Interviewer: Which surface of the target does the binder cover?

Designer: A mostly helical face of the regulatory protein RecX from Neptunomonas, where exposed leucines and other greasy side chains lie among charged ones. The binder is a 66-residue minibinder that lays two helices across it. Every structure and outcome here is computed, and none is measured.

Interviewer: The target sequence is MEVLTEIKQAVMGLLSRREYSRCEIERKYLSRFDANALSEVLDQCEEMGYQSDQRCAESLVRNKISQGYGLLKILQEGRRKGLDELYINAALTEANPDWFAIATELYQRKFAKEPEQPDRKAYEKRMRYITSRGFSFDQAKAAHEYHLESIKNYPN

The starting binder is DDEDEDEDERFNRAYREELEELLREVMEQLERLLERGEPDPDVIRFFIQIIIQIAYLLFFLEEEEE

The two are predicted to dock like this:
Amino acid sequence: MEVLTEIKQAVMGLLSRREYSRCEIERKYLSRFDANALSEVLDQCEEMGYQSDQRCAESLVRNKISQGYGLLKILQEGRRKGLDELYINAALTEANPDWFAIATELYQRKFAKEPEQPDRKAYEKRMRYITSRGFSFDQAKAAHEYHLESIKNYPN
Amino acid sequence: DDEDEDEDERFNRAYREELEELLREVMEQLERLLERGEPDPDVIRFFIQIIIQIAYLLFFLEEEEE
């Protein structure tokens, strides 16, 4: 009884600051609290709507899109948080991001002051930078081509 | 020597390892969905598209290292 109250206070403290996945909360507290007691508290938090992996996935997707990340980075972060990919897919469907536009904006922001015509090594480094932010190769290639077309038509 | 200072090569190896781990995990999830007879085609398509994206990136990284 007193133990469950202590656990609930700790968990609710976390949830008051942001969405947390169940897995994230377990990683924080399994070394401190009895596993069965923690599980009981987390079950109650889920039932009452205080904790939701679905909302955590929605928050993750929204934040990563706003930071200019692509799908694969979102999936990597979701897996690190122990979030089901089905929740990530649902959140992405709702957000409906334009990945090509996001990748293009990132490309233009990062490479606007570099040479317009990169050599092969520089091109590959640009592709690696964009794809490492979670975008597909097609998205990185399209961002590159759009950037070159925008310079040709609207030189700064 | 360039090998000791090649930050790009260290980055590629770490990134390749991350992609390979993600690929394995996505394939396992897809296999579990198929074994259950959970045939929502939109969910299956989502996983297949991710697998294809990762495969192209791994090919790109291998070609770059050569």
């Amino acid at each position: 009884m007193e133990v469950l109250t202590e656990i609930k206070q700790a968990v609710m403290g976390l949830l008051s600051r942001r969405e947390y996945s169940r897995c994230e909360i377990e990683r924080k507290y399994l070394s401190r609290f009895d596993a069965n007691a923690l599980s009981e508290v987390l079950d109650q938090c889920e039932e009452m709507g205080y904790q939701s992996d679905q909302r955590c996935a929605e928050s993750l997707v929204r934040n990563k899109i706003s930071q200019g990340y692509g799908l694969l980075k979102i999936l990597q972060e979701g897996r690190r948080k122990g979030l089901d990919e089905l929740y990530i897919n649902a959140a992405l469907t709702e957000a409906n991001p334009d990945w090509f536009a996001i990748a293009t904006e990132l490309y233009q922001r990062k490479f606007a002051k570099e040479p317009e015509q990169p050599d092969r090594k520089a091109y590959e480094k640009r592709m690696r930078y964009i794809t490492s932010r979670g975008f597909s190769f097609d998205q990185a290639k399209a961002a590159h081509e759009y950037h070159l077309e925008s310079i040709k038509n609207y030189p700064n | 020597d360039d090998e000791d200072e090649d930050e790009d090569e260290r980055f590629n190896r770490a990134y390749r390892e991350e992609l390979e781990e993600l690929l394995r995990e996505v394939m396992e999830q897809l296999e579990r969905l198929l074994e259950r007879g959970e045939p929502d085609p939109d969910v299956i398509r989502f996983f297949i598209q991710i697998i294809i994206q990762i495969a192209y990136l791994l090919f790109f990284l291998e070609e770059e290292e050569e």

What does E25Q+P39A do?

Designer: Predicted affinity holds steady, so the parent, our best design so far, stays. Binder residue 25 trades its salt bridge with target R79 for a hydrogen bond, which suggests the charge there is dispensable. Loop position 39 makes no lasting contact either way.

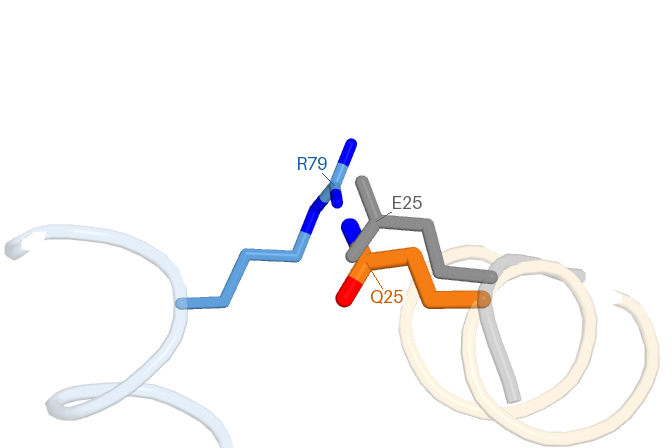
E25Q beside target R79, with the old side chain in gray, the new one in orange and target residues in blue. Each close-up shows one of several predicted models, with close polar atoms joined by dashes; the description keeps to bonds found in a majority of the models.

Interviewer: And E25H+Q29R?

Designer: That gives a large predicted gain and becomes the parent. On the binder's first helix, Q29 only grazes target D84 and E85, whereas R29 forms salt bridges with both. H25 still rests against target R79 and adds a hydrogen bond to E85. Removing an acid and adding a base probably suits this acidic patch, though the two contributions can't be separated.

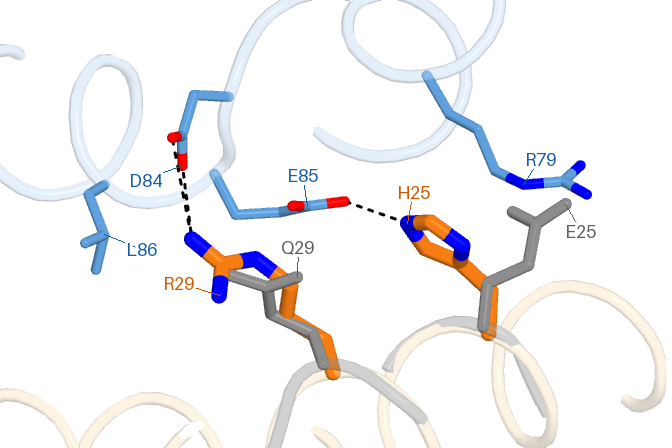
E25H+Q29R with target R79, D84, E85 and L86.

Interviewer: How about E18D+E63Q+E64D?

Designer: There is no real change in silico, and the parent stays. Binder position 18 still just brushes target Q76, and 63 remains out of contact. D64 loses the salt bridge to target R128 while keeping a negative charge near target E124, so the likely repulsion persists.

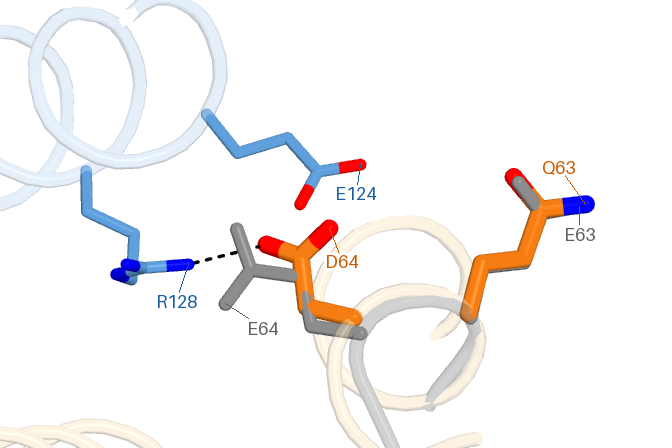
E64D and E63Q with target E124 and R128.

Interviewer: What happens with Y15F+V26I+L57V?

Designer: The modelled interaction gets stronger, and all three mutations carry forward. F15 gives up tyrosine's hydrogen bond to the backbone of target T131 but stays against T131 and S132. I26 reaches target E85, which valine does not. On the second helix, V57 keeps target T131 and loses F137, while binder F60 picks up E124 and R128. A closer nonpolar fit may explain it, but no single mutation can take the credit.

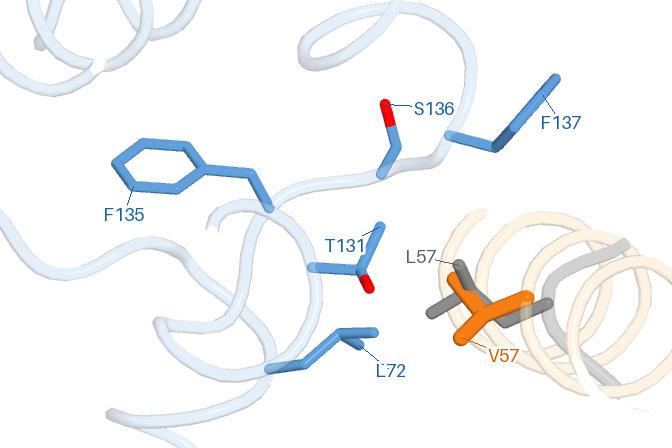
L57V amid target L72, T131, F135, S136 and F137.

Interviewer: What about R29I+F47L?

Designer: It underperforms badly in silico and is dropped. I29 touches target E85 but cannot make arginine's salt bridges to D84 and E85. L47 loses the hold that phenylalanine has on target E85 and L86. Either the missing charge or the missing ring could be responsible.

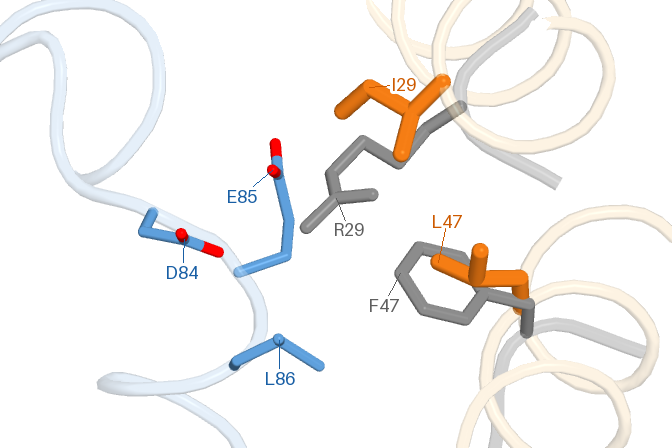
R29I+F47L near target D84, E85 and L86.

Interviewer: And D8F+F46E?

Designer: Predicted affinity decreases sharply, so the parent stands. F8 lies along target K125 and R128, but the aspartate's salt bridge to R128 is gone. E46 hardly reaches target N89, where the phenylalanine sits snugly, and binder V43 loses target L86. An acid is plausibly a poor match for that leucine-rich area.

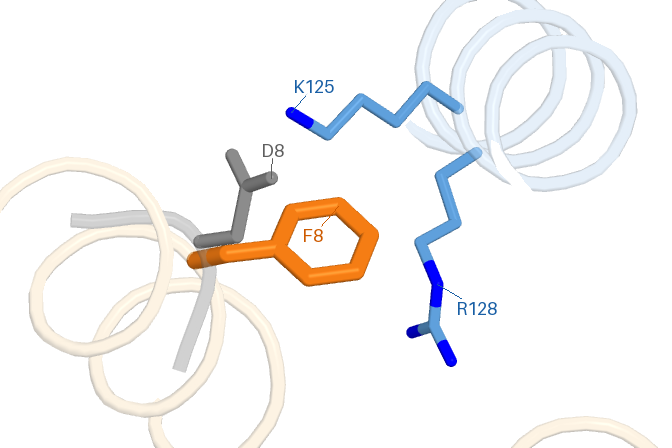
D8F beside target K125 and R128.

Interviewer: What comes of E63Y+E64L?

Designer: This variant outperforms the parent in silico and replaces it. Y63 hydrogen-bonds to target R120 and E124, where the glutamate has no stable contact. L64 gives up the salt bridge to R128 and lies against E124 and R128, removing a negative charge from beside E124. Binder F60 loses E124, while F46 gains target L92. Relieved repulsion and tyrosine's reach may both help, since the Q63 and D64 seen earlier offer neither.

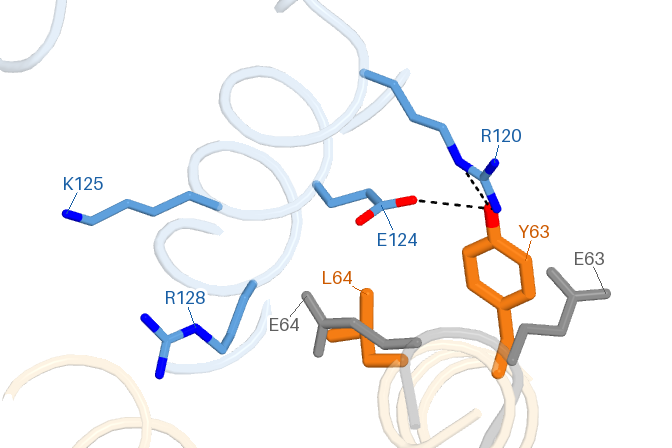
E64L and E63Y with target R120, E124, K125 and R128.

Interviewer: What does adding hydroxyls through F46Y+F60Y do?

Designer: It brings a large predicted loss, and neither is kept. Y46 hydrogen-bonds to the backbone of target E85 but leaves L92. Y60 retains target M127 and F137 but loses R128. Binder F11 and N12 also lose R128, and V57 loses T131, despite new contacts with target L72. The hydroxyls may shift how the whole binder sits.

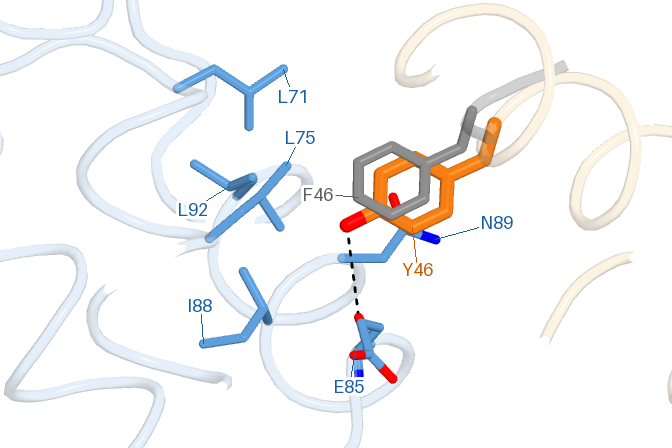
F46Y among target L71, L75, E85, I88, N89 and L92.

Interviewer: How does D8A+L19F+L22H fare?

Designer: The modelled interaction gets much weaker, so it is discarded. A8 has no salt bridge to target R128, and binder F11 and N12 lose that arginine too. F19 presses against target L72 and Q76, which leucine only skims, and H22 keeps L75 while swapping Q76 for R79. Binder E18 gains polar bonds to Q76 and R80, but F46 loses L92. The new contacts apparently fail to offset those lost.

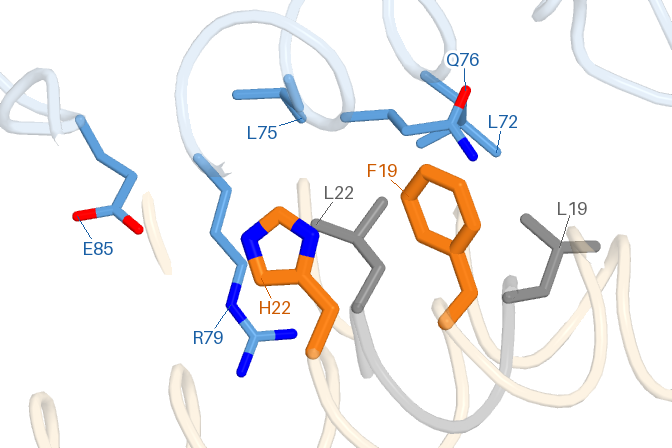
L22H and L19F with target L72, L75, Q76, R79 and E85.

Interviewer: And F15W+E18Q+I26V?

Designer: It comes out level in silico, leaving the parent in place. The larger W15 spreads over target L72, K73, Q76, S132 and G134 and hydrogen-bonds to the T131 backbone, while Q18 settles against Q76. However, V26 loses target E85, binder F11 and N12 lose R128, and E21 loses its close fit with R79. The gains and losses may cancel.

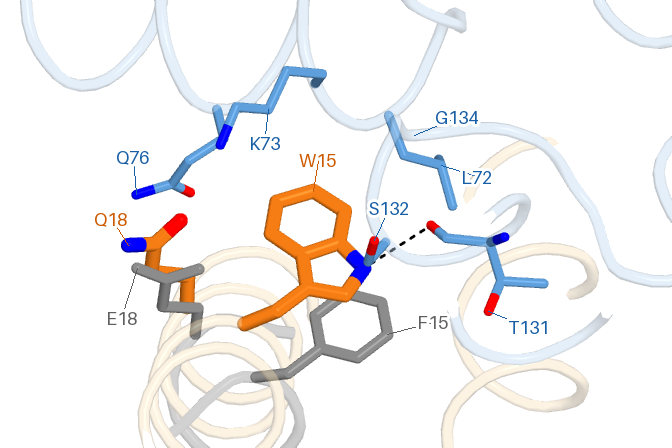
F15W and E18Q with target L72, K73, Q76, T131, S132 and G134.

Interviewer: What about E18Y+F46L?

Designer: The predicted loss is large, and the variant is dropped. It has no reliable placement on the target, so its contacts can't be read. In the parent, E18 only grazes target Q76, while F46 sits against N89 and L92. That makes the missing ring the likelier cause, though this is inference.

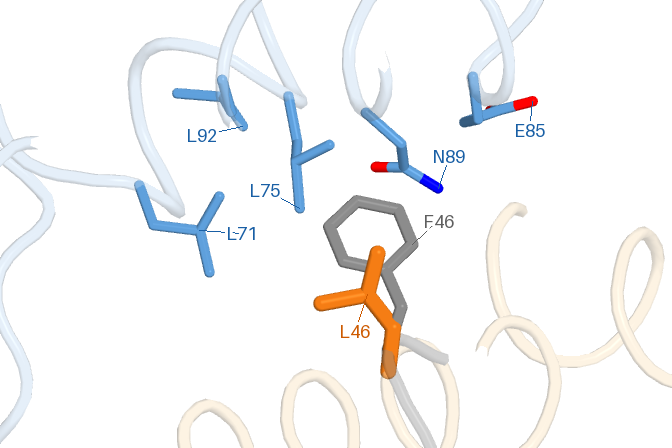
F46L with target L71, L75, E85, N89 and L92.

Interviewer: And E18A+F47M+F60L?

Designer: This falls far below the parent in silico and is not kept. Again the binding position is uncertain. Besides trimming E18, it removes the ring that meets target E85 and the one that covers M127, R128 and F137. Flexible or smaller side chains may not replace those broad, flat surfaces.

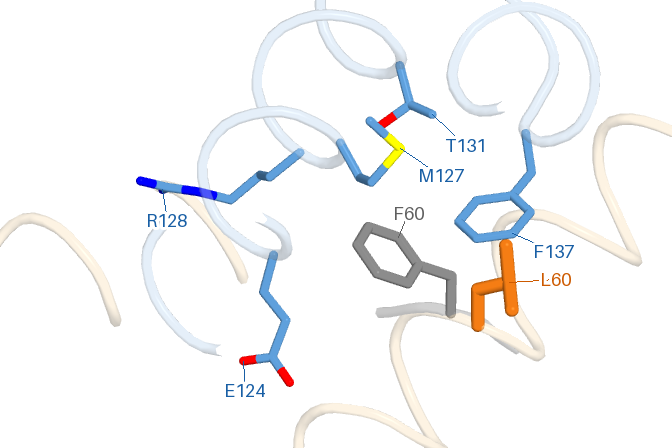
F60L, laid onto the parent's pose, with target E124, M127, R128, T131 and F137.

Interviewer: What does N12D+E21D change?

Designer: Predicted affinity hardly moves, and the parent stays. D12 turns asparagine's hydrogen bond with target R128 into a salt bridge. D21 preserves glutamate's salt bridge to target R79 and adds a hydrogen bond involving the backbone. Exposed charge pairs compete with water, which may be why the new one adds so little.

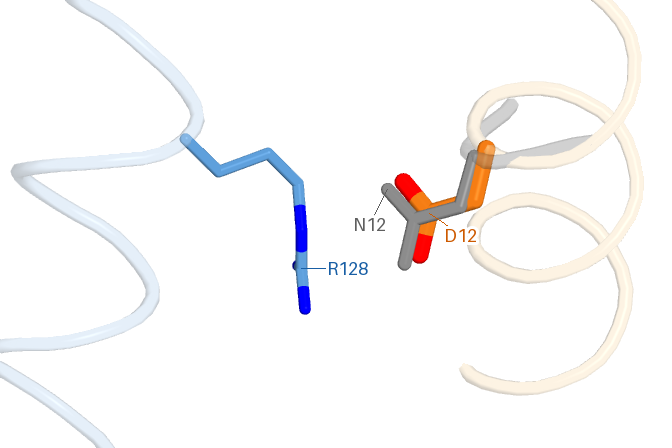
N12D beside target R128.

Interviewer: How about E18D+P41D?

Designer: The modelled interaction is essentially unchanged, so neither is adopted. Binder residue 18 still skims target Q76, and residue 41, on the second helix, has no lasting target contact as proline or aspartate.

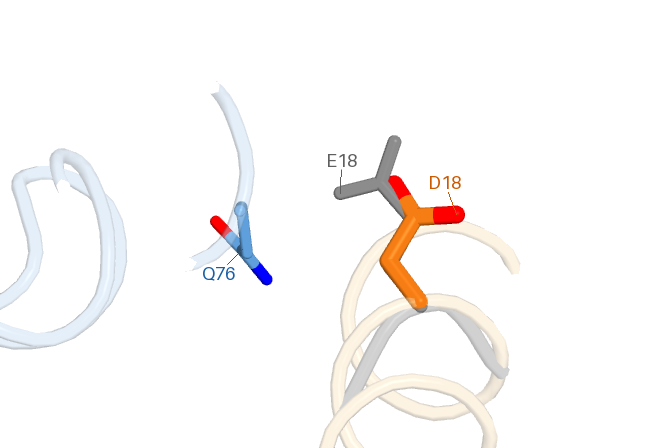
E18D beside target Q76.

Interviewer: And E5D+N12D?

Designer: There is neither a predicted gain nor a loss, and the parent remains. D5 gives up a faint contact with target K121, while D12 again pairs with R128. Asparagine and aspartate seem about equally suitable at binder position 12.

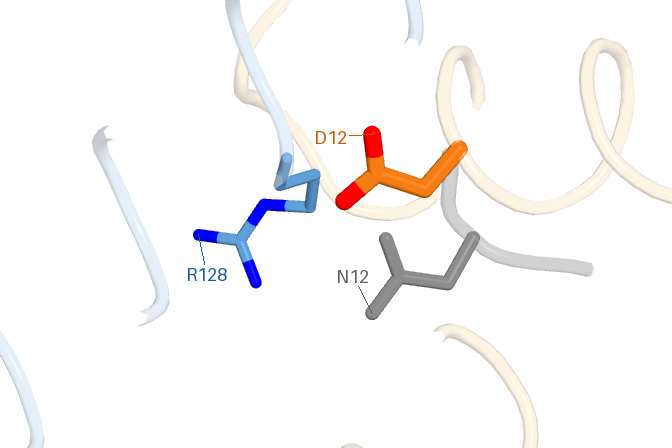
N12D with target R128.

Interviewer: What happens with E18K+Q53Y?

Designer: Predicted affinity decreases steeply, and the variant is set aside. No dependable binding arrangement emerges, so contacts can't explain it. The parent's Q53 rests against target S136, where tyrosine may be too bulky. K18 also puts a positive charge near target R79 and R80, and either change could matter.

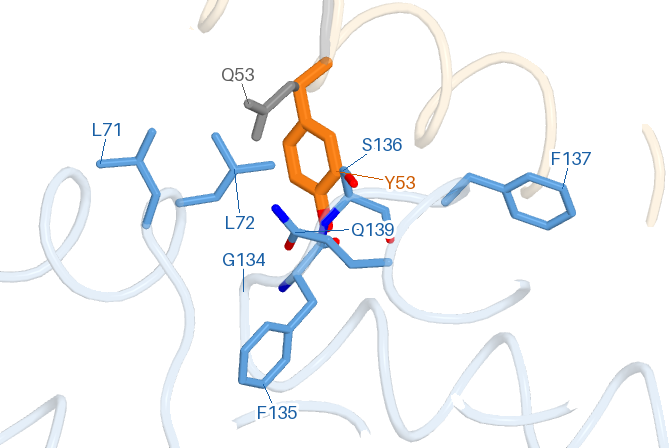
Q53Y, laid onto the parent's pose, with target L71, L72, G134, F135, S136, F137 and Q139.

Interviewer: And F11V+L22Q+I50V?

Designer: It roughly matches the parent in silico and doesn't replace it. V11 loses target S132 and scarcely reaches R128. Q22 leaves L75 but hydrogen-bonds to Q76 and the L72 backbone, while V50 keeps L75. Binder F46 shifts from L92 to L75, D8 loses its salt bridge, and Y63 loses its bond to E124. The new contacts may compensate, so those lost don't appear indispensable.

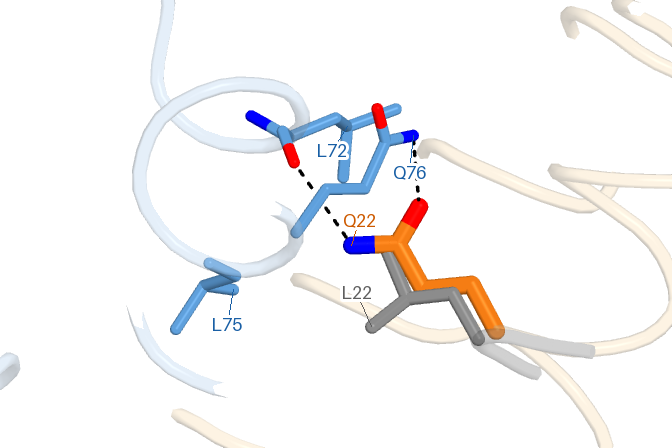
L22Q with target L72, L75 and Q76.

Interviewer: What about L19F+E21K?

Designer: The modelled interaction gets weaker, and the parent is retained. F19 again makes fuller contact with target L72 and Q76, and binder F46 again loses L92. K21 forfeits glutamate's salt bridge to target R79 and puts like charges near each other. That reversal is a plausible cause, but F19 appears in both this and an earlier predicted loss.

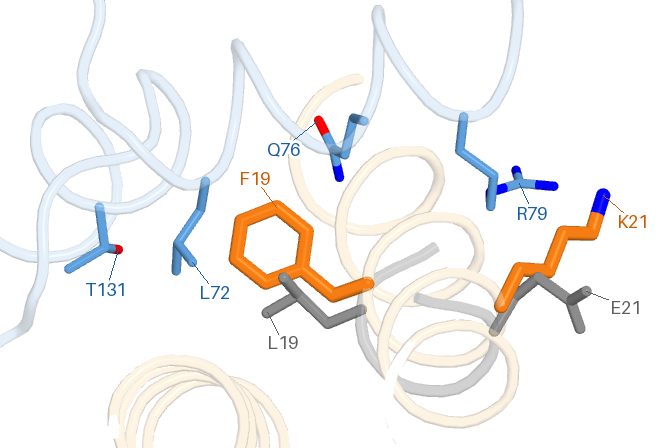
L19F+E21K with target L72, Q76, R79 and T131.

Interviewer: Which design is best overall?

Designer: The one carrying Y15F+E25H+V26I+Q29R+L57V+E63Y+E64L. It far outperforms the starting binder in silico, and its interface is predicted with confidence.

Its sequence is DDEDEDEDERFNRAFREELEELLRHIMERLERLLERGEPDPDVIRFFIQIIIQIAYVLFFLEYLEE

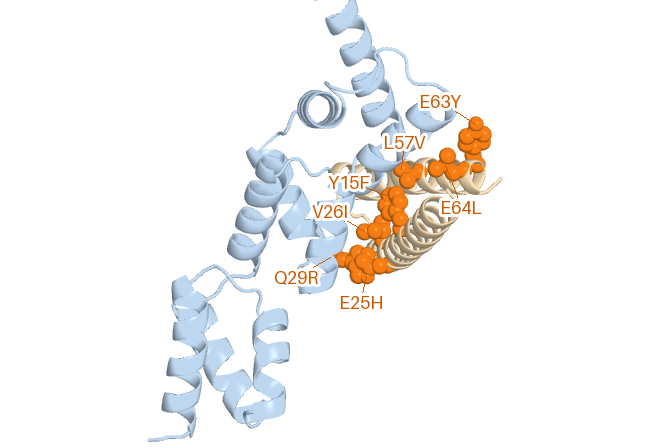
The whole final complex, with the target in pale blue, the binder in pale orange and the side chains that differ from the start as orange spheres.

Interviewer: So what does this target want from a binder?

Designer: The predictions favor phenylalanines along the second helix: F46 against target N89 and L92, F47 against E85, and F60 over M127, R128 and F137. Every variant replacing one of them shows a large predicted loss, though always alongside other mutations. Nonpolar binder residues 15, 26, 50, 54 and 57 fill out the interface.

Around them, the predictions favor matching the local charge. That means R29 with H25 at target D84 and E85, an acid at binder 21 for target R79, and D8 with asparagine or aspartate at 12 for target R128. Near target R120 and E124, they favor the hydrogen-bonding Y63 and nonpolar L64 over a pair of acids.

With the same caution about combined mutations, they argue against shrinking those phenylalanines or making them polar, against lysine at binder 18 or 21, and against bulky rings at 19 or 53. Extra contacts alone are no guarantee of a predicted gain.